The target is a bacterial RimM N-terminal domain-containing protein.

Target sequence: MSLISIGIVQKPHGVRGELKIFPKTDFIKERFKKGQVVQFQLNGKTTELVIETTRMHKGSVLIKFEGLNSLNDVEFFHKGELFVPRDEMHELPRR

Starting minibinder: MSEEEIEEELMRLEDAFDEEFERRFGVGLDDMTEEQWREYVKRYVEFMKKAAERLERKRREEQ

Predicted starting complex, target first:
Amino acid sequence: MSLISIGIVQKPHGVRGELKIFPKTDFIKERFKKGQVVQFQLNGKTTELVIETTRMHKGSVLIKFEGLNSLNDVEFFHKGELFVPRDEMHELPRR
Amino acid sequence: MSEEEIEEELMRLEDAFDEEFERRFGVGLDDMTEEQWREYVKRYVEFMKKAAERLERKRREEQ
């Protein structure tokens, strides 16, 4: 199973656990939807996270993960990279 | 002040904090060394927590 990068964490945003993401995919709405399971890699460690909310702000993607609800929970996520499994159905537009 | 208004104000305060940090330390947030990032995040956490507490206190006083 190969993984595809969909984004890199730039910094925390606000105080309720949101993160500013630099996207590495053109399929932002499909890849960053609520419920998307991602593999988060930072400093040689991998953690599975689930996207709870996503919103756009001035061309940036803001993501909050389930269970990570405060700035303290995510303050050290900088440079972490988000991966999803390669999935040919996700790589093709519908109609 | 509604919760949406607090969020918008926190966003403005965050933007201003980032701009001032970048100007004062002469480095973009994407170009920081590890030590610069640790200083940034320490100051960011303190600033944003204090700002959020201040705005929430103000909202309660308006009720």

Every structure and every change in binding described here comes from prediction, not measurement.

What does E7S+L29S do, placing serines in the binder's first helix and the loop after it? It underperforms the starting design in silico. Binder E7 gives up its salt bridges to target R16 and R55, while position 29 leaves target K11 and only grazes H78. Serine is probably too small for at least one of these jobs, but the two effects cannot be separated.

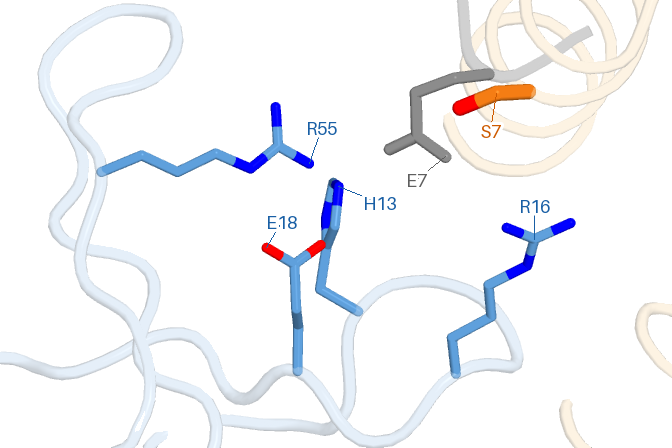
E7S near target H13, R16, E18 and R55, with the old side chain gray, the new one orange and target residues blue. Throughout, dashed lines are the polar contacts of just the one model drawn; the text counts only contacts that most of the models share.

How about L29Q+V45T, in the loop and second helix? This mutant underperforms by a wide margin. Q29 still lies against target K11, but T45 keeps only L71 of valine's target partners, losing E75. New polar contacts elsewhere do not compensate. Both mutations make a greasy side chain more polar, and either could be responsible.

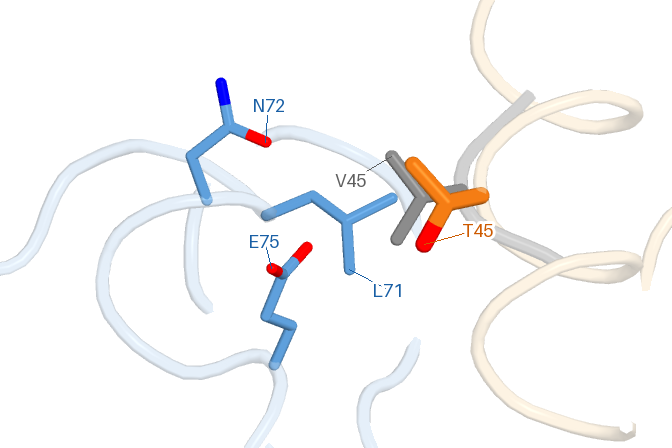
V45T beside target L71, N72 and E75.

What happens with D18T, in the first helix? It falls far behind the start in silico. Neutral threonine cannot keep aspartate's salt bridge to target K11. Despite some gains elsewhere, the binder's second helix also loses contacts with target G14, N72 and E75, so the cost may reflect a wider loosening of this particular design.

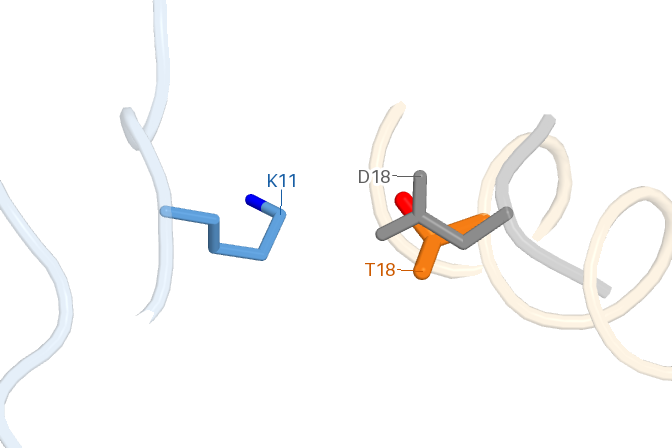
D18T beside target K11.

Does A52T, late in the second helix, make a difference? It does, underperforming the start. Alanine rests against target V15, whereas threonine finds no stable partner. Its branched, more polar side chain may suit that hydrophobic spot less well.

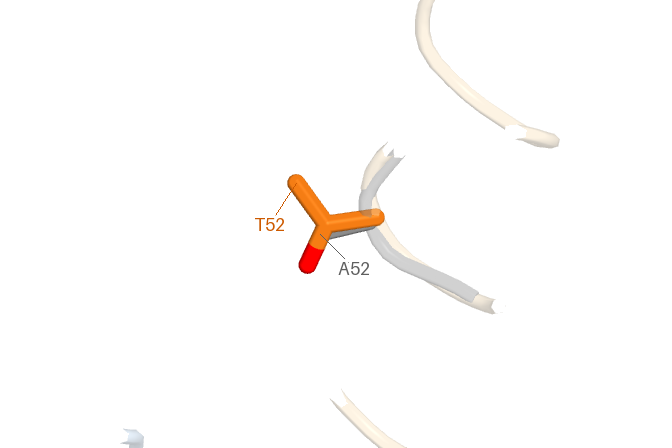
A52T, with the old binder overlaid on the new pose.

And K49Y, a turn earlier? It outperforms the start in silico and becomes the current lead. Lysine offered just a hydrogen bond to target N72. Tyrosine keeps that, lies against target V15, L71 and N72, and hydrogen-bonds to the backbone of the latter two. Binder D15 also gains a salt bridge to target K58. The ring's broader contact may help, though simply removing lysine could matter too.

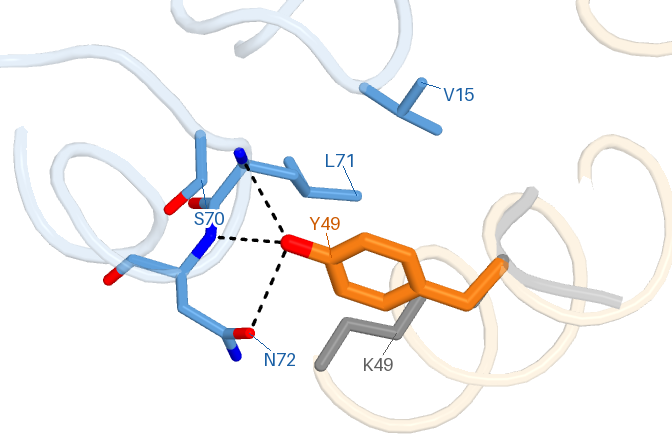
K49Y among target V15, S70, L71 and N72.

What if Y44V+Y49Q replaces two tyrosines of the second helix? The mutant heavily underperforms the current lead. Binder Y44 had hydrogen-bonded to the target backbone at P12 and G14 while its ring met P12 and L71, and valine keeps none of this. Q49 merely brushes target V15, and the binder shifts position. Y44 looks like an anchor, although this pair does not isolate it.

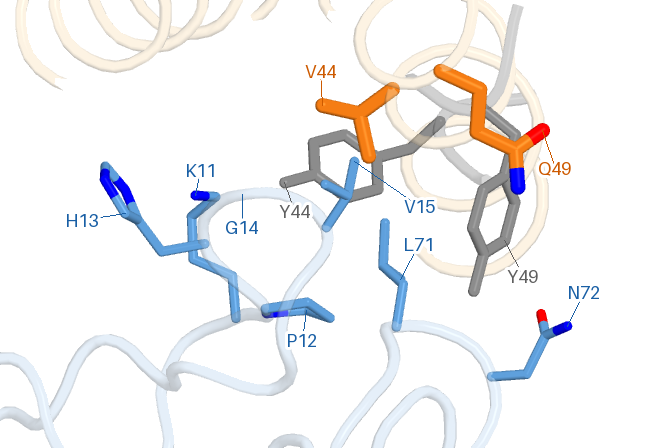
Y44V+Y49Q with target K11 through V15, L71 and N72.

How does E8R+M11D fare, back in the first helix? It outperforms in silico, and both mutations join the current lead. Methionine lay against target H13 and H57. Aspartate still touches H57, but hydrogen-bonds to H13 and forms a salt bridge with target R55, while binder D15 adds a hydrogen bond to H57. An acid plausibly suits this polar, basic patch. R8, like E8, has no lasting target contact, but a contribution from it cannot be excluded.

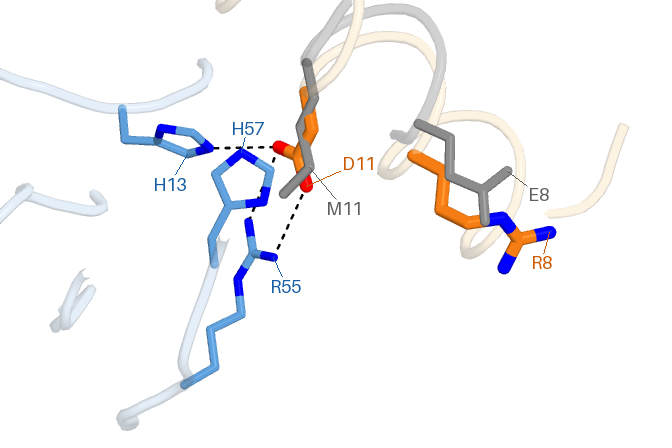
E8R+M11D with target H13, R55 and H57.

What comes of E14D, which shortens a first-helix acid by one carbon? It outperforms the current lead and takes its place. Either acid bridges to target K11, touches H13 and hydrogen-bonds to the G14 backbone. Nearby, binder D15 and D18 settle against target H57 and K11 respectively, while binder L29 leaves K11. The shorter side chain may seat the helix more snugly, but the contacts offer no clear explanation.

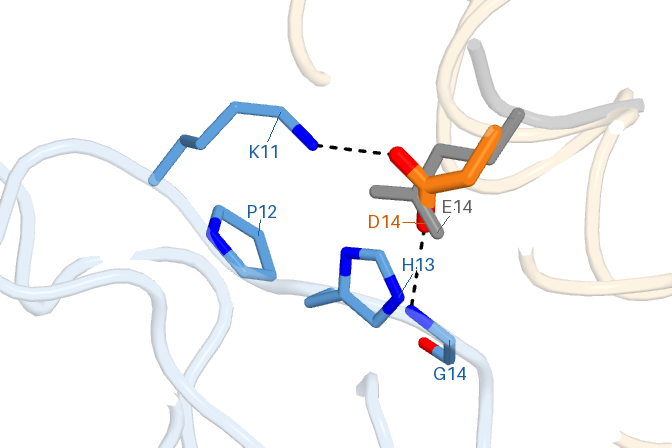
E14D beside target K11, P12, H13 and G14.

What about the same shortening near the start of that helix, E7D? The predicted result is a tie, so E7 stays. In the current lead it pairs with target R55 and sits near the like-charged target E18. D7 pairs with target R16 instead, apparently an even trade.

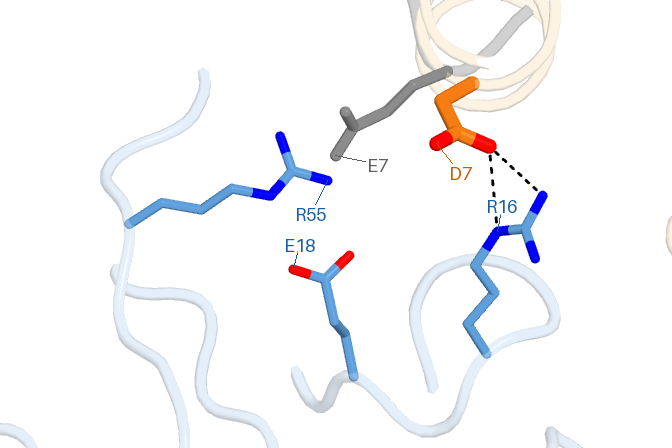
E7D near target R16, E18 and R55.

Does W37Y, early in the second helix, change things? It performs about the same and is not kept. Tryptophan spans target K11, P12 and H78, while the smaller ring reaches only H78. Binder L29 and Y44 pick up contact with K11, which may offset the loss.

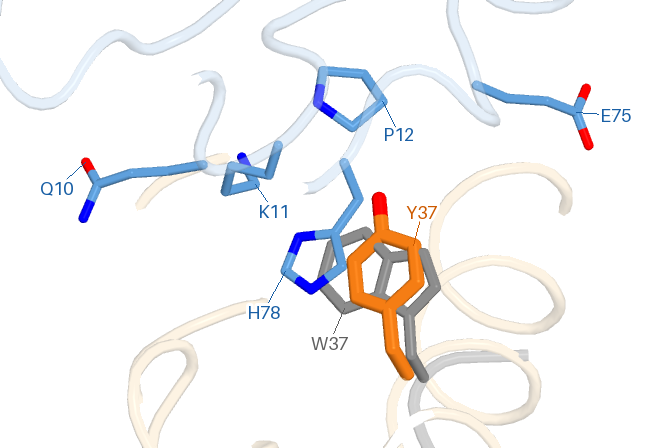
W37Y with target Q10, K11, P12, E75 and H78.

How does D18T behave when made in the current lead? This time it draws level in silico, and D18 is retained. The salt bridge to target K11 disappears again, but threonine now rests against that lysine, and the second helix keeps its contacts with target N72 and E75. The intervening mutations seem to have made this bridge dispensable: a mutation's cost depends on the design around it.

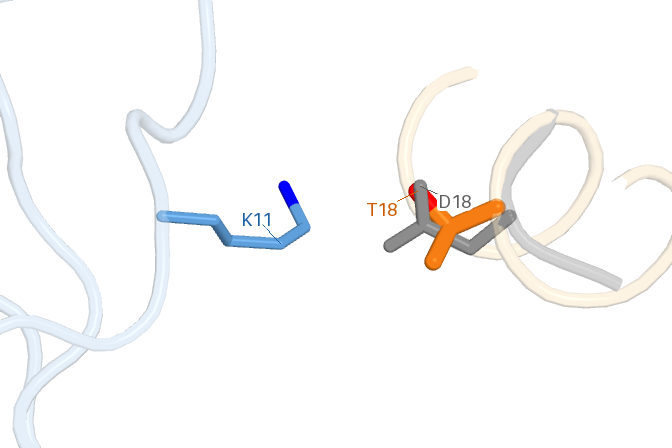
D18T next to target K11.

What if W37N removes the ring at position 37 altogether? Predicted binding is essentially unchanged, and the current lead stands. Asparagine lets go of target K11 and P12 but touches H78 and hydrogen-bonds to it, perhaps replacing bulk with a polar interaction.

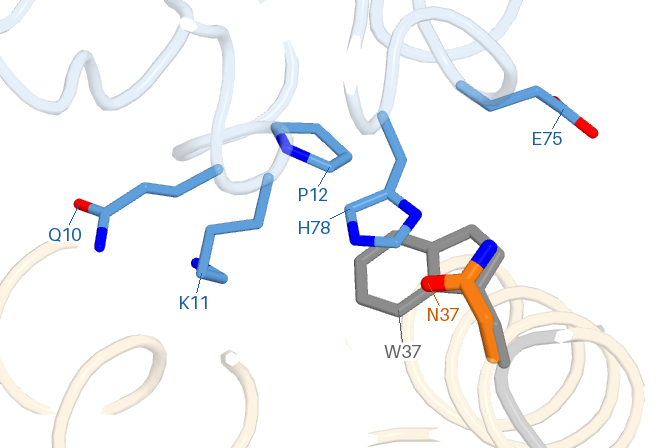
W37N with target Q10, K11, P12, E75 and H78.

And the combination D18T+W37Y? It matches the current lead without replacing it. T18 lies against target K11 and Y37 against target H78, as in the single mutants. Binder L29 returns to K11 as binder Y40 leaves it, possibly cushioning the change.

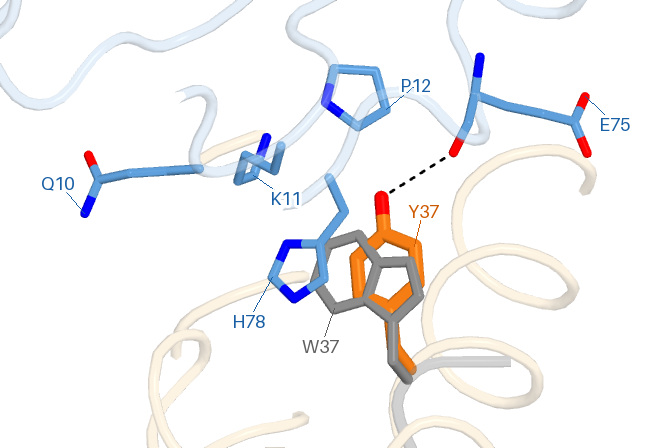
W37Y in the double mutant, with target Q10, K11, P12, E75 and H78.

What does V41K do in the middle of the second helix? It neither outperforms nor underperforms, so valine remains. Lysine keeps the contact with target E75 and extends to F76, but forms no salt bridge despite the opposite charge on E75. Gains and losses at neighboring binder residues appear to cancel.

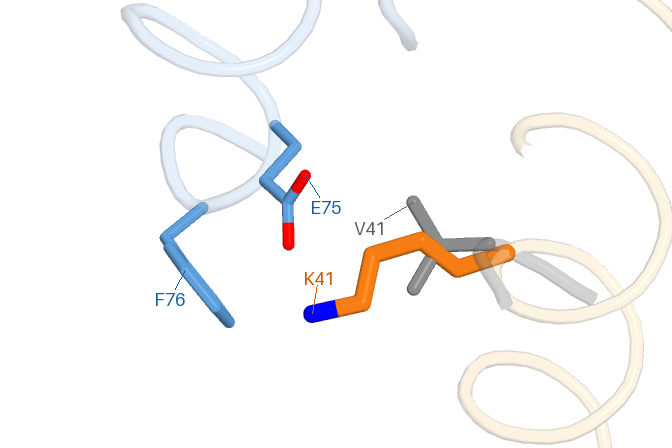
V41K beside target E75 and F76.

Where does Y49N land, further along that helix? It comes out about even in silico, and Y49 is kept. Asparagine preserves only the hydrogen bond to target N72, shedding the ring's packing and backbone bonds. The contacts do not explain why this costs so little, but the ring is evidently not essential in this background.

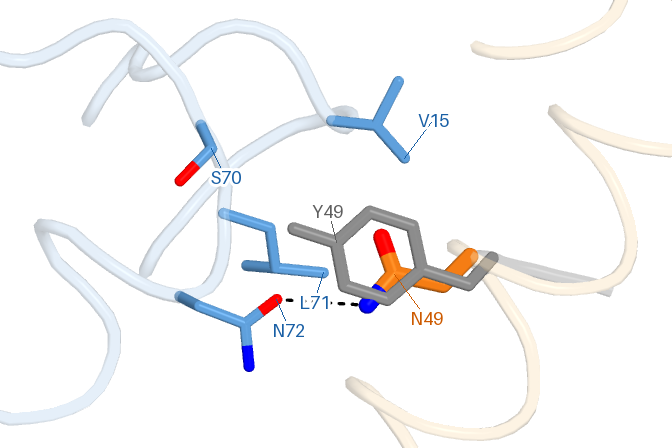
Y49N among target V15, S70, L71 and N72.

How does W37H compare? It is on a par with the current lead, which stays in place. Like asparagine, histidine touches and hydrogen-bonds to target H78 while giving up K11 and P12. Contact with H78 is common to every residue tried here and may be all this position needs.

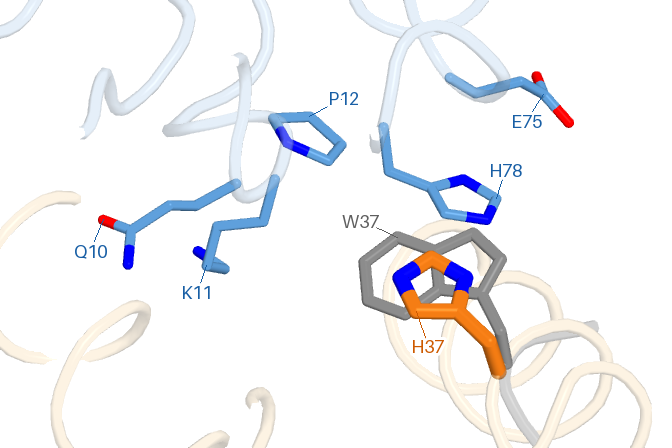
W37H with target Q10, K11, P12, E75 and H78.

The best design overall carries E8R+M11D+E14D+K49Y and far outperforms the start in silico: MSEEEIERELDRLDDAFDEEFERRFGVGLDDMTEEQWREYVKRYVEFMYKAAERLERKRREEQ

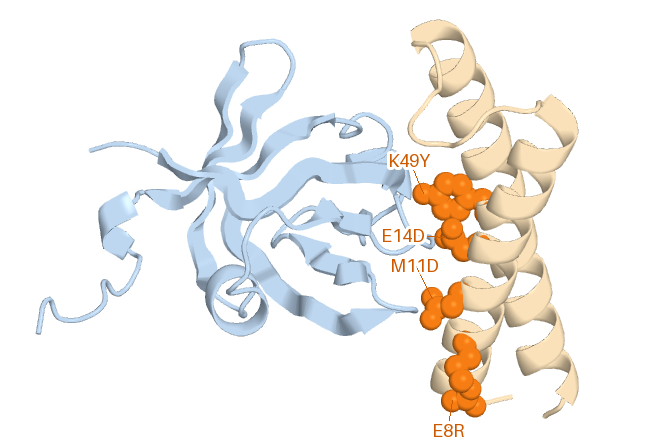
The final complex, with the target pale blue, the binder pale orange and the side chains that differ from the start as orange spheres.

The predictions favor an acidic first helix facing the target's K11, H13, R55, H57 and K58. Binder E7, D11, D14, D15 and D18 make up that face. Aspartate is preferred to glutamate at 14, and does well at 11 when introduced with R8. Either acid serves at 7, while threonine is tolerated at 18 only in the improved design.

On the second helix, the favored arrangement has binder Y44 bonded to the target backbone at P12 and G14, with nonpolar V45 and small A52 against target L71 and V15. At binder position 49, a neutral hydrogen-bonding partner for target N72 looks suitable: tyrosine beats lysine, and asparagine later matches tyrosine. Position 37 accepts varied side chains that reach target H78, and 41 takes valine or lysine. The models argue against threonine at 52, against removing the acid at 18 from the starting design, and against the pairs E7S+L29S, L29Q+V45T and Y44V+Y49Q, whose individual effects remain unresolved.